# Antibody variants against a dinitrogenase cofactor biosynthesis domain

An arginine near the start of a helix marks this site, with histidines to one side and a proline and leucine patch to the other. The target is a dinitrogenase iron-molybdenum cofactor biosynthesis domain-containing protein from the FCB group of bacteria, and the binder is an antibody Fv. All structures and outcomes here come from comparing computed models, not from measurement.

Target sequence: MKIAIPLVSGKLSSHFGHCDQFGIYEIEENKIVSTKMENPPGHEPGALPKWLKENSVTLVLAGGMGSRAQNLFESFGIHVSIGVPSWTPEEIVKAYLEDKLPIGDNICDH

Starting design: VH: QVQLQESGPGLVKPSQTLSLTCSFSGFSLSIINVGVGWIRQPSGKGLEWLAHIYGSGIKEYNPSLKSRLTISKDTSKNQVSLKITSVTAADTAVYFCAHDREEYDTTDYWGQGTLVTVSS VL: DIQMTQSTSSLSASVGDRVTITCRASQSILLSLNWYQQKPGKAVKLLIYYASKLYSGVPSRFSGSGSGTDYTLTISSLQQEDFATYFCQQSNSPAVTFGQGTKLEIK

A model of the two together, with the target as the first chain:
């Protein structure tokens, strides 16, 4: 699987719209086997989810992302989890793989 | 240049169906990252979101009104329609249609609005 | 639904003043917050999105800040054309909701 994390200054961006890079992490057998840091594409409509799909991303871990943006990503087959703390991507991926990643207050069971 | 204009009946009797049309230019609903939404404003009151239709054809409705709302699009005519069934005086408002940027979660261009009055 | 509250319904200020307008969400909205300006007889305008990002063509005297449940719109030096009603709006949930508005009156 491939996980994308929107980053600012080397940590998860508090809102995906404030990021300066995406970290893309390939996971095999519960381990990171590849990492790359990419600048997001330009502001053409739909460029970001299309670009992530072309990179075979299936999951985005983000701080904030609005409902309409989440639906757009889902329409490309990209799952989105929000409310993720602004940690380093290594901390986030490790916590995710260990089922210890805290999720913020916008989850449906409120 | 994005432009939207609402058209509607002006006056509707209680229990009837209110039909509204949004005609727009400067964009197309064949583009998956844009949508058209409907918002209303009763006189002297705040804004209430009603419904949204995506370029993909996905629809979303205000949950408190969902059973009475139907949104549809005609991509070739650059039109979006909204129907509200079983209207009451509480449905009296100015109705806006608006252009939405899905990836930004924004409503960045609004029509001027059309007044609909529900009265016997 | 997430309720949006603008505790001040109306305020008066003079040209050149620094003005703040507040908005509170009933739960955390993770910076998925927009600000709009409404003037009589004119189309509603988007000012701020992502809580703090200035929309294209909006004067730099407008700014947004906040996190969690508490957000503000600031006008650093009020101009005559800034007389309007200002709405916040959350987009964190599918059920989009607006604050009831703050009317800014210029003396």
């Amino acid at each position: 699987m491939k996980i994308a994390i929107p980053l600012v200054s080397g940590k998860l961006s508090s809102h995906f719209g404030h990021c300066d890079q995406f970290g893309i992490y390939e996971i095999e057998e519960n381990k990171i086997v590849s990492t790359k840091m990419e600048n997001p594409p330009g502001h053409e409509p739909g460029a970001l989810p299309k670009w992530l799909k072309e990179n075979s991303v299936t999951l985005v871990l983000a701080g904030g992302m609005g409902s309409r943006a989440q639906n757009l990503f889902e329409s490309f087959g990209i799952h989105v989890s929000i409310g993720v703390p602004s940690w380093t991507p290594e901390e986030i991926v490790k916590a995710y793989l260990e089922d210890k990643l805290p999720i913020g207050d916008n989850i449906c069971d409120h | 240049q994005v432009q939207l204009q609402e058209s509607g009946p002006g006056l509707v009797k209680p229990s009837q169906t209110l039909s509204l049309t949004c005609s727009f230019s400067g964009f197309s609903l064949s583009i998956i990252n844009v949508g058209v939404g409907w918002i209303r404003q009763p006189s002297g009151k705040g804004l209430e979101w009603l419904a949204h239709i995506y370029g993909s054809g996905i629809k979303e409705y205000n949950p408190s009104l969902k059973s009475r709302l139907t949104i549809s699009k005609d991509t070739s005519k650059n039109q979006v329609s909204l129907k509200i069934t079983s209207v009451t005086a509480a449905d009296t408002a100015v109705y806006f249609c608006a252009h939405d940027r899905e990836e930004y979660d924004t409503t960045d261009y609004w029509g001027q609005g059309t007044l609909v009055t529900v009265s016997s | 639904d997430i309720q949006m509250t603008q505790s001040t319904s109306s305020l008066s200020a003079s040209v050149g003043d620094r003005v703040t307008i507040t908005c509170r969400a009933s739960q955390s909205i993770l910076l998925s917050l927009n600000w709009y300006q409404q003037k009589p007889g004119k189309a509603v305008k988007l000012l701020i999105y992502y809580a703090s990002k200035l929309y294209s063509g909006v004067p730099s005297r407008f700014s947004g800040s906040g996190s969690g449940t508490d957000y503000t719109l600031t006008i650093s030096s009020l101009q005559q054309e800034d007389f309007a009603t200002y709405f916040c709006q959350q987009s964190n949930s599918p059920a989009v909701t607006f604050g009831q508005g703050t009317k800014l009156e210029i003396k």

Binder residues carry H: for the heavy chain or L: for the light chain, and target residues have no prefix. Numbering is sequential along each chain. The starting design is the first running best.

## Trial 1: L:N92L

L:N92, in CDR-L3, grazes M65, S67, Q70 and I82. If L:N92L goes into the binder, is the complex more or less stable?

Prediction: About equally stable, so the change is not kept. The leucine rests against I107 and forms a backbone hydrogen bond with S67. Losses elsewhere, including the H:D100 salt bridge to R68, may cancel these gains.

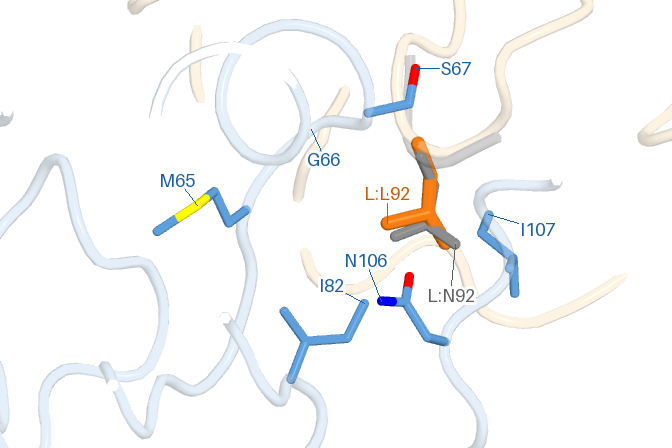
L:N92L near S67, I82 and I107, with the old side chain gray, the new one orange and target residues blue. Each close-up shows one of several predicted models, with close polar atoms joined by dashes; the text goes by what most predictions agree on, which may be fewer bonds.

## Trial 2: H:H52L and L:P94S

H:H52 lies against R68, and L:P94 against S67. Would ordering H:H52L with L:P94S give a better binder?

Prediction: No, an equivalent binder, and the running best stands. The leucine still meets R68 and the serine's backbone bonds to S67, so each plausibly fills its predecessor's role.

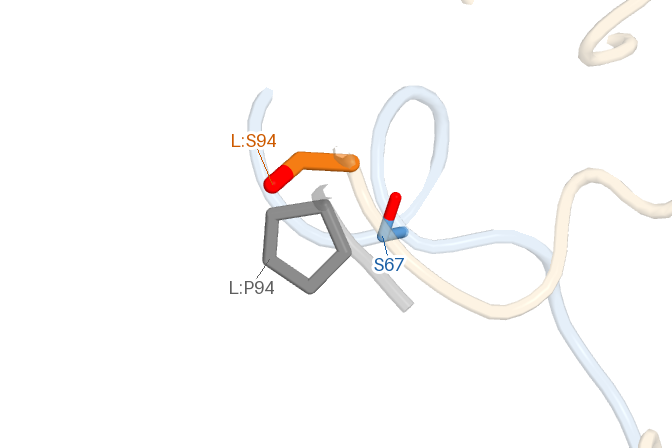
L:P94S beside S67.

## Trial 3: L:S32M

L:S32, in CDR-L1, hydrogen bonds to H15 and the G66 backbone. Would L:S32M help or hurt the interaction?

Prediction: Hurt, badly, and the change is dropped. The model finds no reliable placement for the binder. Methionine lacks the hydroxyl and is probably too long for this space.

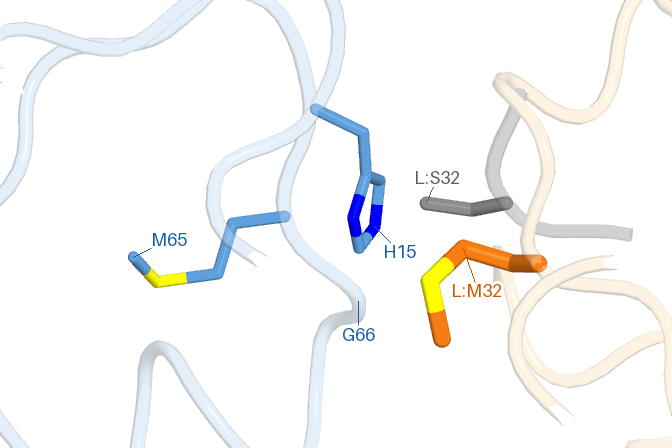
L:S32M among H15, M65 and G66.

## Trial 4: H:N33R and L:V96F

H:N33, in CDR-H1, sits against P45 and L72, while L:V96 just reaches R68. Explain whether H:N33R with L:V96F gains or loses affinity.

Prediction: It loses a great deal of affinity and is set aside. No trustworthy complex emerges. Both side chains grow, so crowding is plausible, but neither can be singled out.

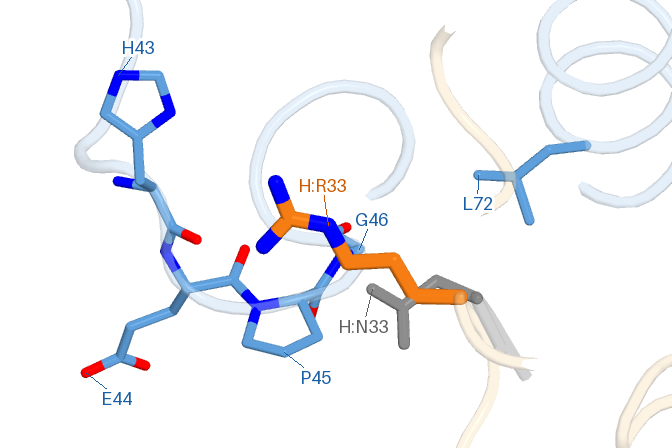
H:N33R near P45, G46 and L72, overlaid on the earlier design's pose.

## Trial 5: L:S91P and L:S93D

In CDR-L3, L:S91 bonds backbone to backbone with S67, which L:S93 only brushes. After L:S91P and L:S93D, how well does the binder bind?

Prediction: Probably less well than before, so both serines stay. The aspartate bonds to S67 and N71, but the proline loses the S67 bond, and H:H52 and H:Y54 ease off R68. Proline's rigid ring may distort the loop.

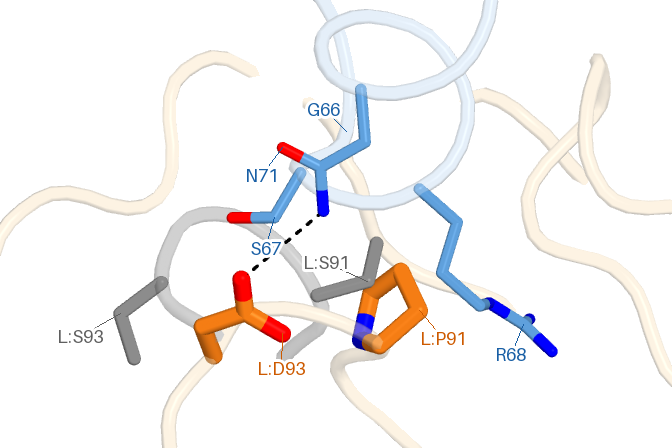
L:S91P and L:S93D beside S67, R68 and N71.

## Trial 6: H:Y54R and L:L31I

H:Y54, in CDR-H2, leans on R68 and hydrogen bonds to N71, while L:L31 covers S14 and H15. With H:Y54R and L:L31I, is the complex more or less stable?

Prediction: Far less stable, and the pair is discarded. The binder's position becomes uncertain. The new arginine may repel R68, or isoleucine's branching near the backbone may fit poorly against H15.

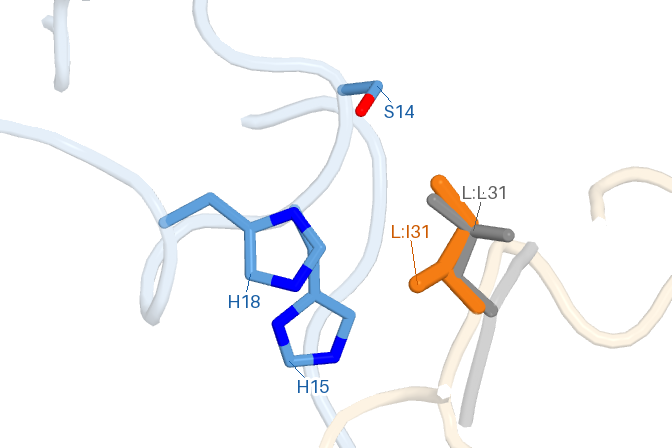
L:L31I next to S14, H15 and H18.

## Trial 7: H:E60H

H:E60, in CDR-H2, hydrogen bonds to N71. Would ordering H:E60H give a better binder?

Prediction: Yes, a better binder, which becomes the running best. The histidine hardly reaches N71, but H:H52 and the H:D105 backbone gain hydrogen bonds to R68, and H:E102 settles against L72. The benefit therefore seems indirect.

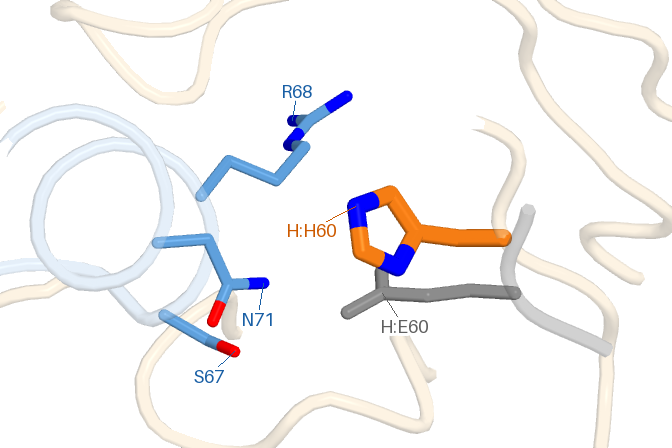
H:E60H near S67, R68 and N71.

## Trial 8: L:L30V

L:L30, in CDR-L1, makes a hydrophobic contact with I82. Would L:L30V help or hurt?

Prediction: Hurt, by a wide margin, so leucine stays. Valine meets G64 instead, and L:S52 loses a hydrogen bond to H18. Though chemically similar, valine is probably too short to reach I82.

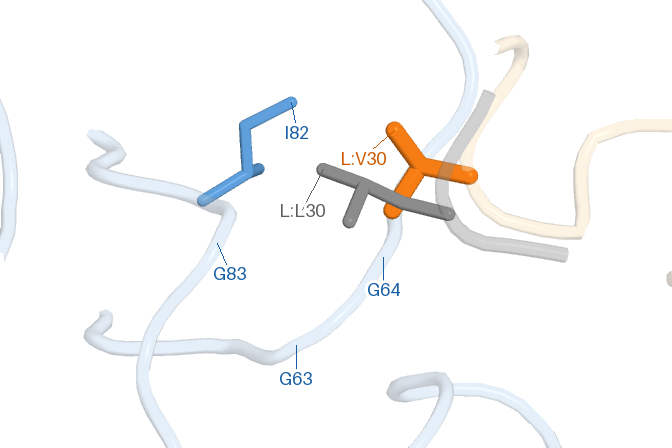
L:L30V near G64 and I82.

## Trial 9: H:V34I and L:Y50H

H:V34 touches P45. L:Y50, in CDR-L2, lies along H15 through H18, its backbone bonded to H18. Explain whether H:V34I with L:Y50H gains or loses affinity.

Prediction: It gains affinity, and both changes carry forward. Isoleucine stays on P45, histidine keeps the H15 contact and H18 bond, and L:K53 now meets H18. Fuller packing at P45 or a better fit of the smaller ring could be responsible.

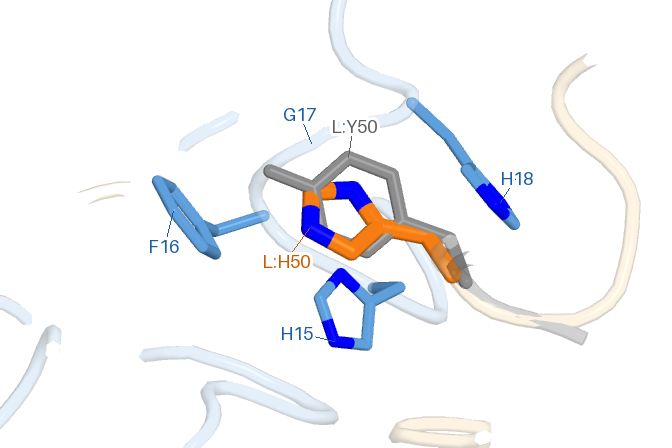
L:Y50H alongside H15, F16, G17 and H18.

## Trial 10: H:N33L and H:H52E

H:N33 rests on P45 and L72, and H:H52 now only skims R68. After H:N33L and H:H52E, how well does the binder bind?

Prediction: Probably far less well, and neither change is kept. No dependable binding mode appears, although glutamate could in principle pair with R68. Leucine may crowd the P45 loop, but there are no contacts to confirm this.

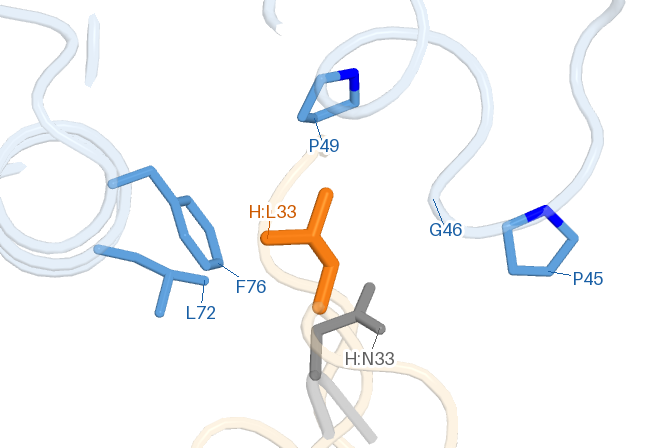
H:N33L near P45, G46 and L72.

## Trial 11: H:I32M and L:H50L

H:I32 contacts F76, while L:H50 touches H15 and bonds to H18 through its backbone. If H:I32M and L:H50L go in, is the complex more or less stable?

Prediction: Less stable, so the running best holds. Methionine retains F76, and leucine retains H15 and H18 while adding G17. The contacts do not explain the decline.

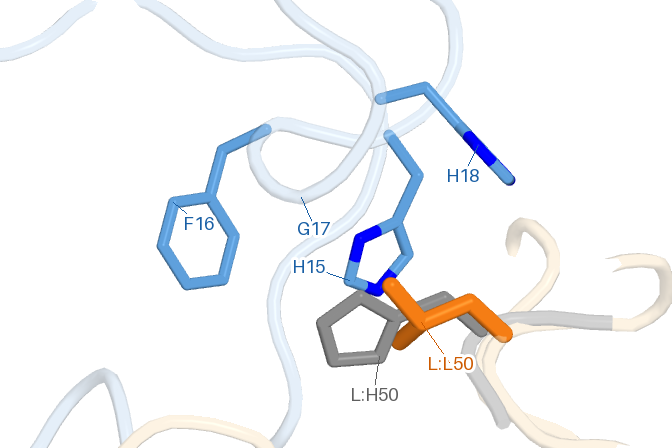
L:H50L beside H15, G17 and H18.

## Trial 12: H:N33G and L:N92L

H:N33 lies on P45 and L72, and L:N92 lightly touches M65, S67, Q70 and I82. Would ordering H:N33G with L:N92L give a better binder?

Prediction: Yes, a better binder, and both changes join the running best. Glycine makes little contact, but H:R101 now reaches P45, and H:E103 meets G46 and bonds to the A47 backbone. Leucine adds a backbone bond with S67. Since L:N92L alone is neutral in trial 1, glycine may be making room for CDR-H3, though that comparison uses a different background.

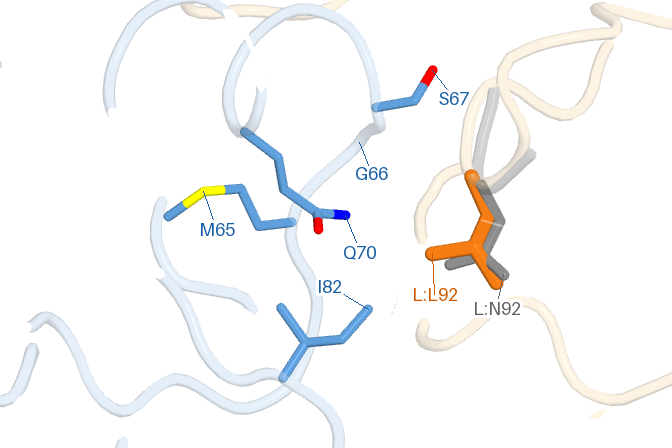
L:N92L among M65, S67, Q70 and I82.

## Trial 13: H:R101Y and L:S52N

H:R101, in CDR-H3, bonds to the H43 backbone and lies against P45, while L:S52 is only just in contact with H18. Would H:R101Y with L:S52N help or hurt?

Prediction: Neither, really, so the pair is left out. Tyrosine reproduces the arginine's contacts, suggesting that charge is dispensable there. Asparagine bonds to H18, perhaps offset by H:E103 losing its A47 bond.

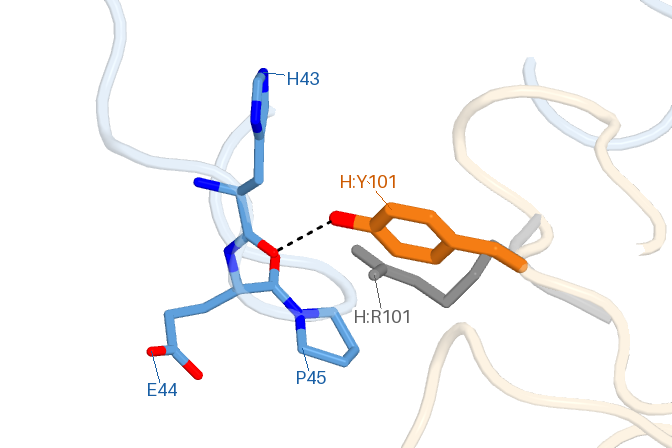
H:R101Y next to H43, E44 and P45.

## Trial 14: H:E102F and L:S32L

H:E102, in CDR-H3, shares a backbone bond with A69 and touches L72. L:S32 bonds to H15. Explain whether H:E102F with L:S32L gains or loses affinity.

Prediction: It loses affinity and is not adopted. Phenylalanine nestles among F16, P49, L72 and F73, and leucine meets M65. However, the A69 and H15 bonds disappear, as do those from H:E103 to A47 and L48. The added hydrophobic contact apparently cannot repay these losses.

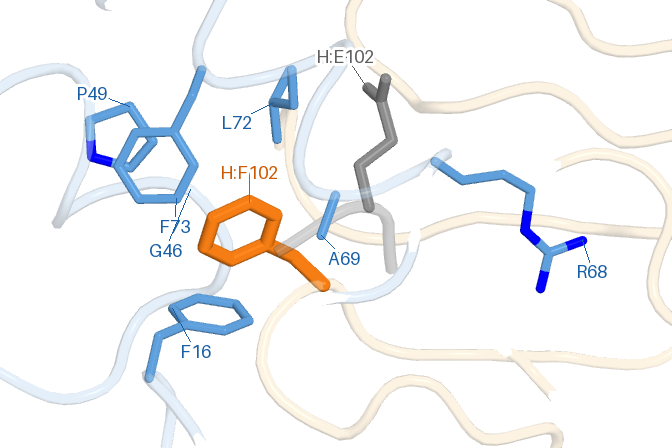
H:E102F among F16, P49, A69, L72 and F73.

## Trial 15: L:L92Y and L:S93H

L:L92 and L:S93 both bond to S67 through their backbones. After L:L92Y and L:S93H, how well does the binder bind?

Prediction: Probably about as well as before, and the running best is unchanged. Both rings contact I107, tyrosine also reaches I82, and L:S32 regains its G66 bond. These gains seem to balance the lost S67 bonds.

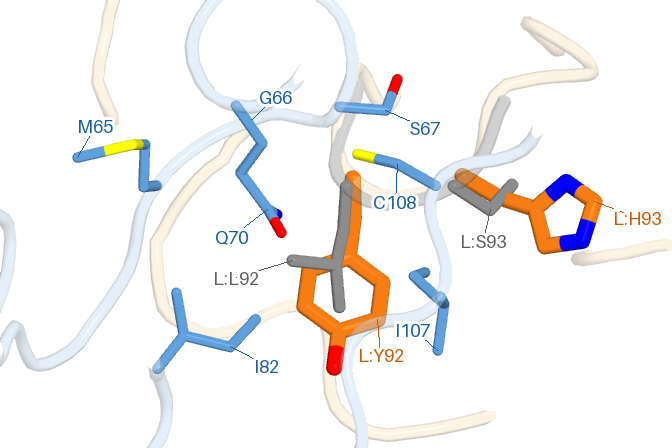
L:L92Y and L:S93H near S67, I82 and I107.

## Trial 16: H:E102R and L:H50Y

H:E102 engages A69 and L72, and L:H50 engages H15 and H18. With H:E102R and L:H50Y, is the complex more or less stable?

Prediction: Far less stable, and the pair is dropped. The binder docks differently, with arginine forming a salt bridge to E74 and tyrosine against T58. Earlier designs hold the original site with this tyrosine, so the charge reversal near R68 is the likelier cause.

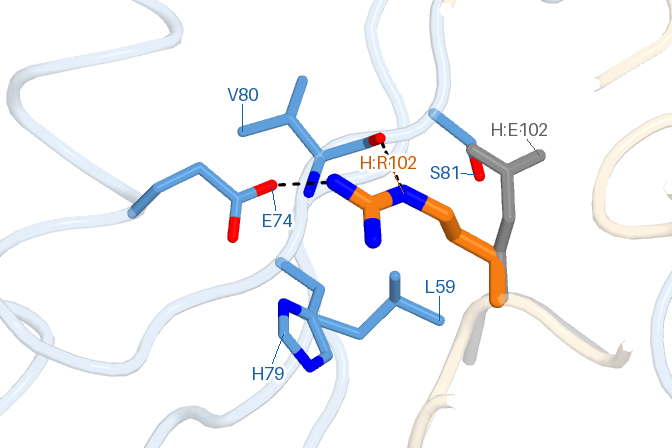
H:E102R near E74, H79 and V80, with the earlier binder overlaid on the variant's pose.

## Trial 17: H:D105G and L:S32G

H:D105, in CDR-H3, lies against G66 and R68 and bonds to the backbone of S67, R68 and A69. L:S32 bonds to H15. Would ordering H:D105G with L:S32G give a better binder?

Prediction: No, a much worse binder, which is not kept. The model cannot place it reliably. Aspartate suits the exposed backbone NH groups at a helix's start, so losing that cap is probably costly, though the missing serine hydroxyl may also matter.

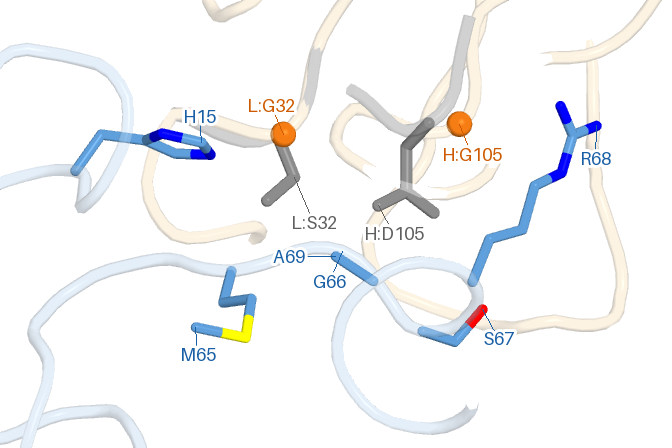
H:D105G and L:S32G near H15, S67, R68 and A69, overlaid on the earlier design's pose.

## The design with H:N33G, H:V34I, H:E60H, L:Y50H and L:N92L

The overall best is the trial 12 design. It is predicted to bind far better than the start, and its interface is modelled with confidence.

Final design: VH: QVQLQESGPGLVKPSQTLSLTCSFSGFSLSIIGIGVGWIRQPSGKGLEWLAHIYGSGIKHYNPSLKSRLTISKDTSKNQVSLKITSVTAADTAVYFCAHDREEYDTTDYWGQGTLVTVSS VL: DIQMTQSTSSLSASVGDRVTITCRASQSILLSLNWYQQKPGKAVKLLIYHASKLYSGVPSRFSGSGSGTDYTLTISSLQQEDFATYFCQQSLSPAVTFGQGTKLEIK

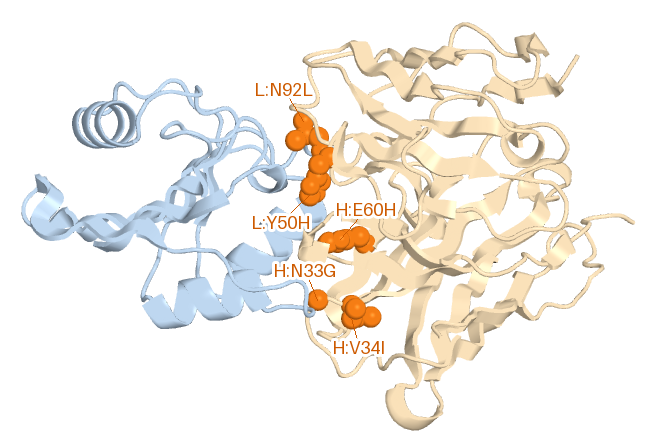
The whole complex, with the target pale blue, the binder pale orange and side chains that differ from the start as orange spheres.

## What this target wants

The predictions favor a binder built around the start of the R68 helix. An aspartate at H:105 caps it, the backbones of H:102 and L:91 to L:93 bond to A69 and S67, and H:H52 and H:Y54 lie against R68. On the light chain they favor a small hydrogen-bonding serine at L:32 for H15, and a leucine at L:30 long enough to reach I82. Histidine is preferred to glutamate at H:60.

Paired changes give less certain support to histidine at L:50, and to glycine at H:33 and isoleucine at H:34 beside P45, where H:E103 bonds to the backbone of G46 through L48. Positions L:92 to L:94 and H:101 tolerate some variety.

The models argue against shortening L:L30 or enlarging L:S32. Variants with leucine or arginine at H:33, arginine at H:54 or H:102, proline at L:91 or glycine at H:105 also fare poorly, though each includes a second change. Extra hydrophobic contact appears to be a poor trade for the hydrogen bonds at the center of this site.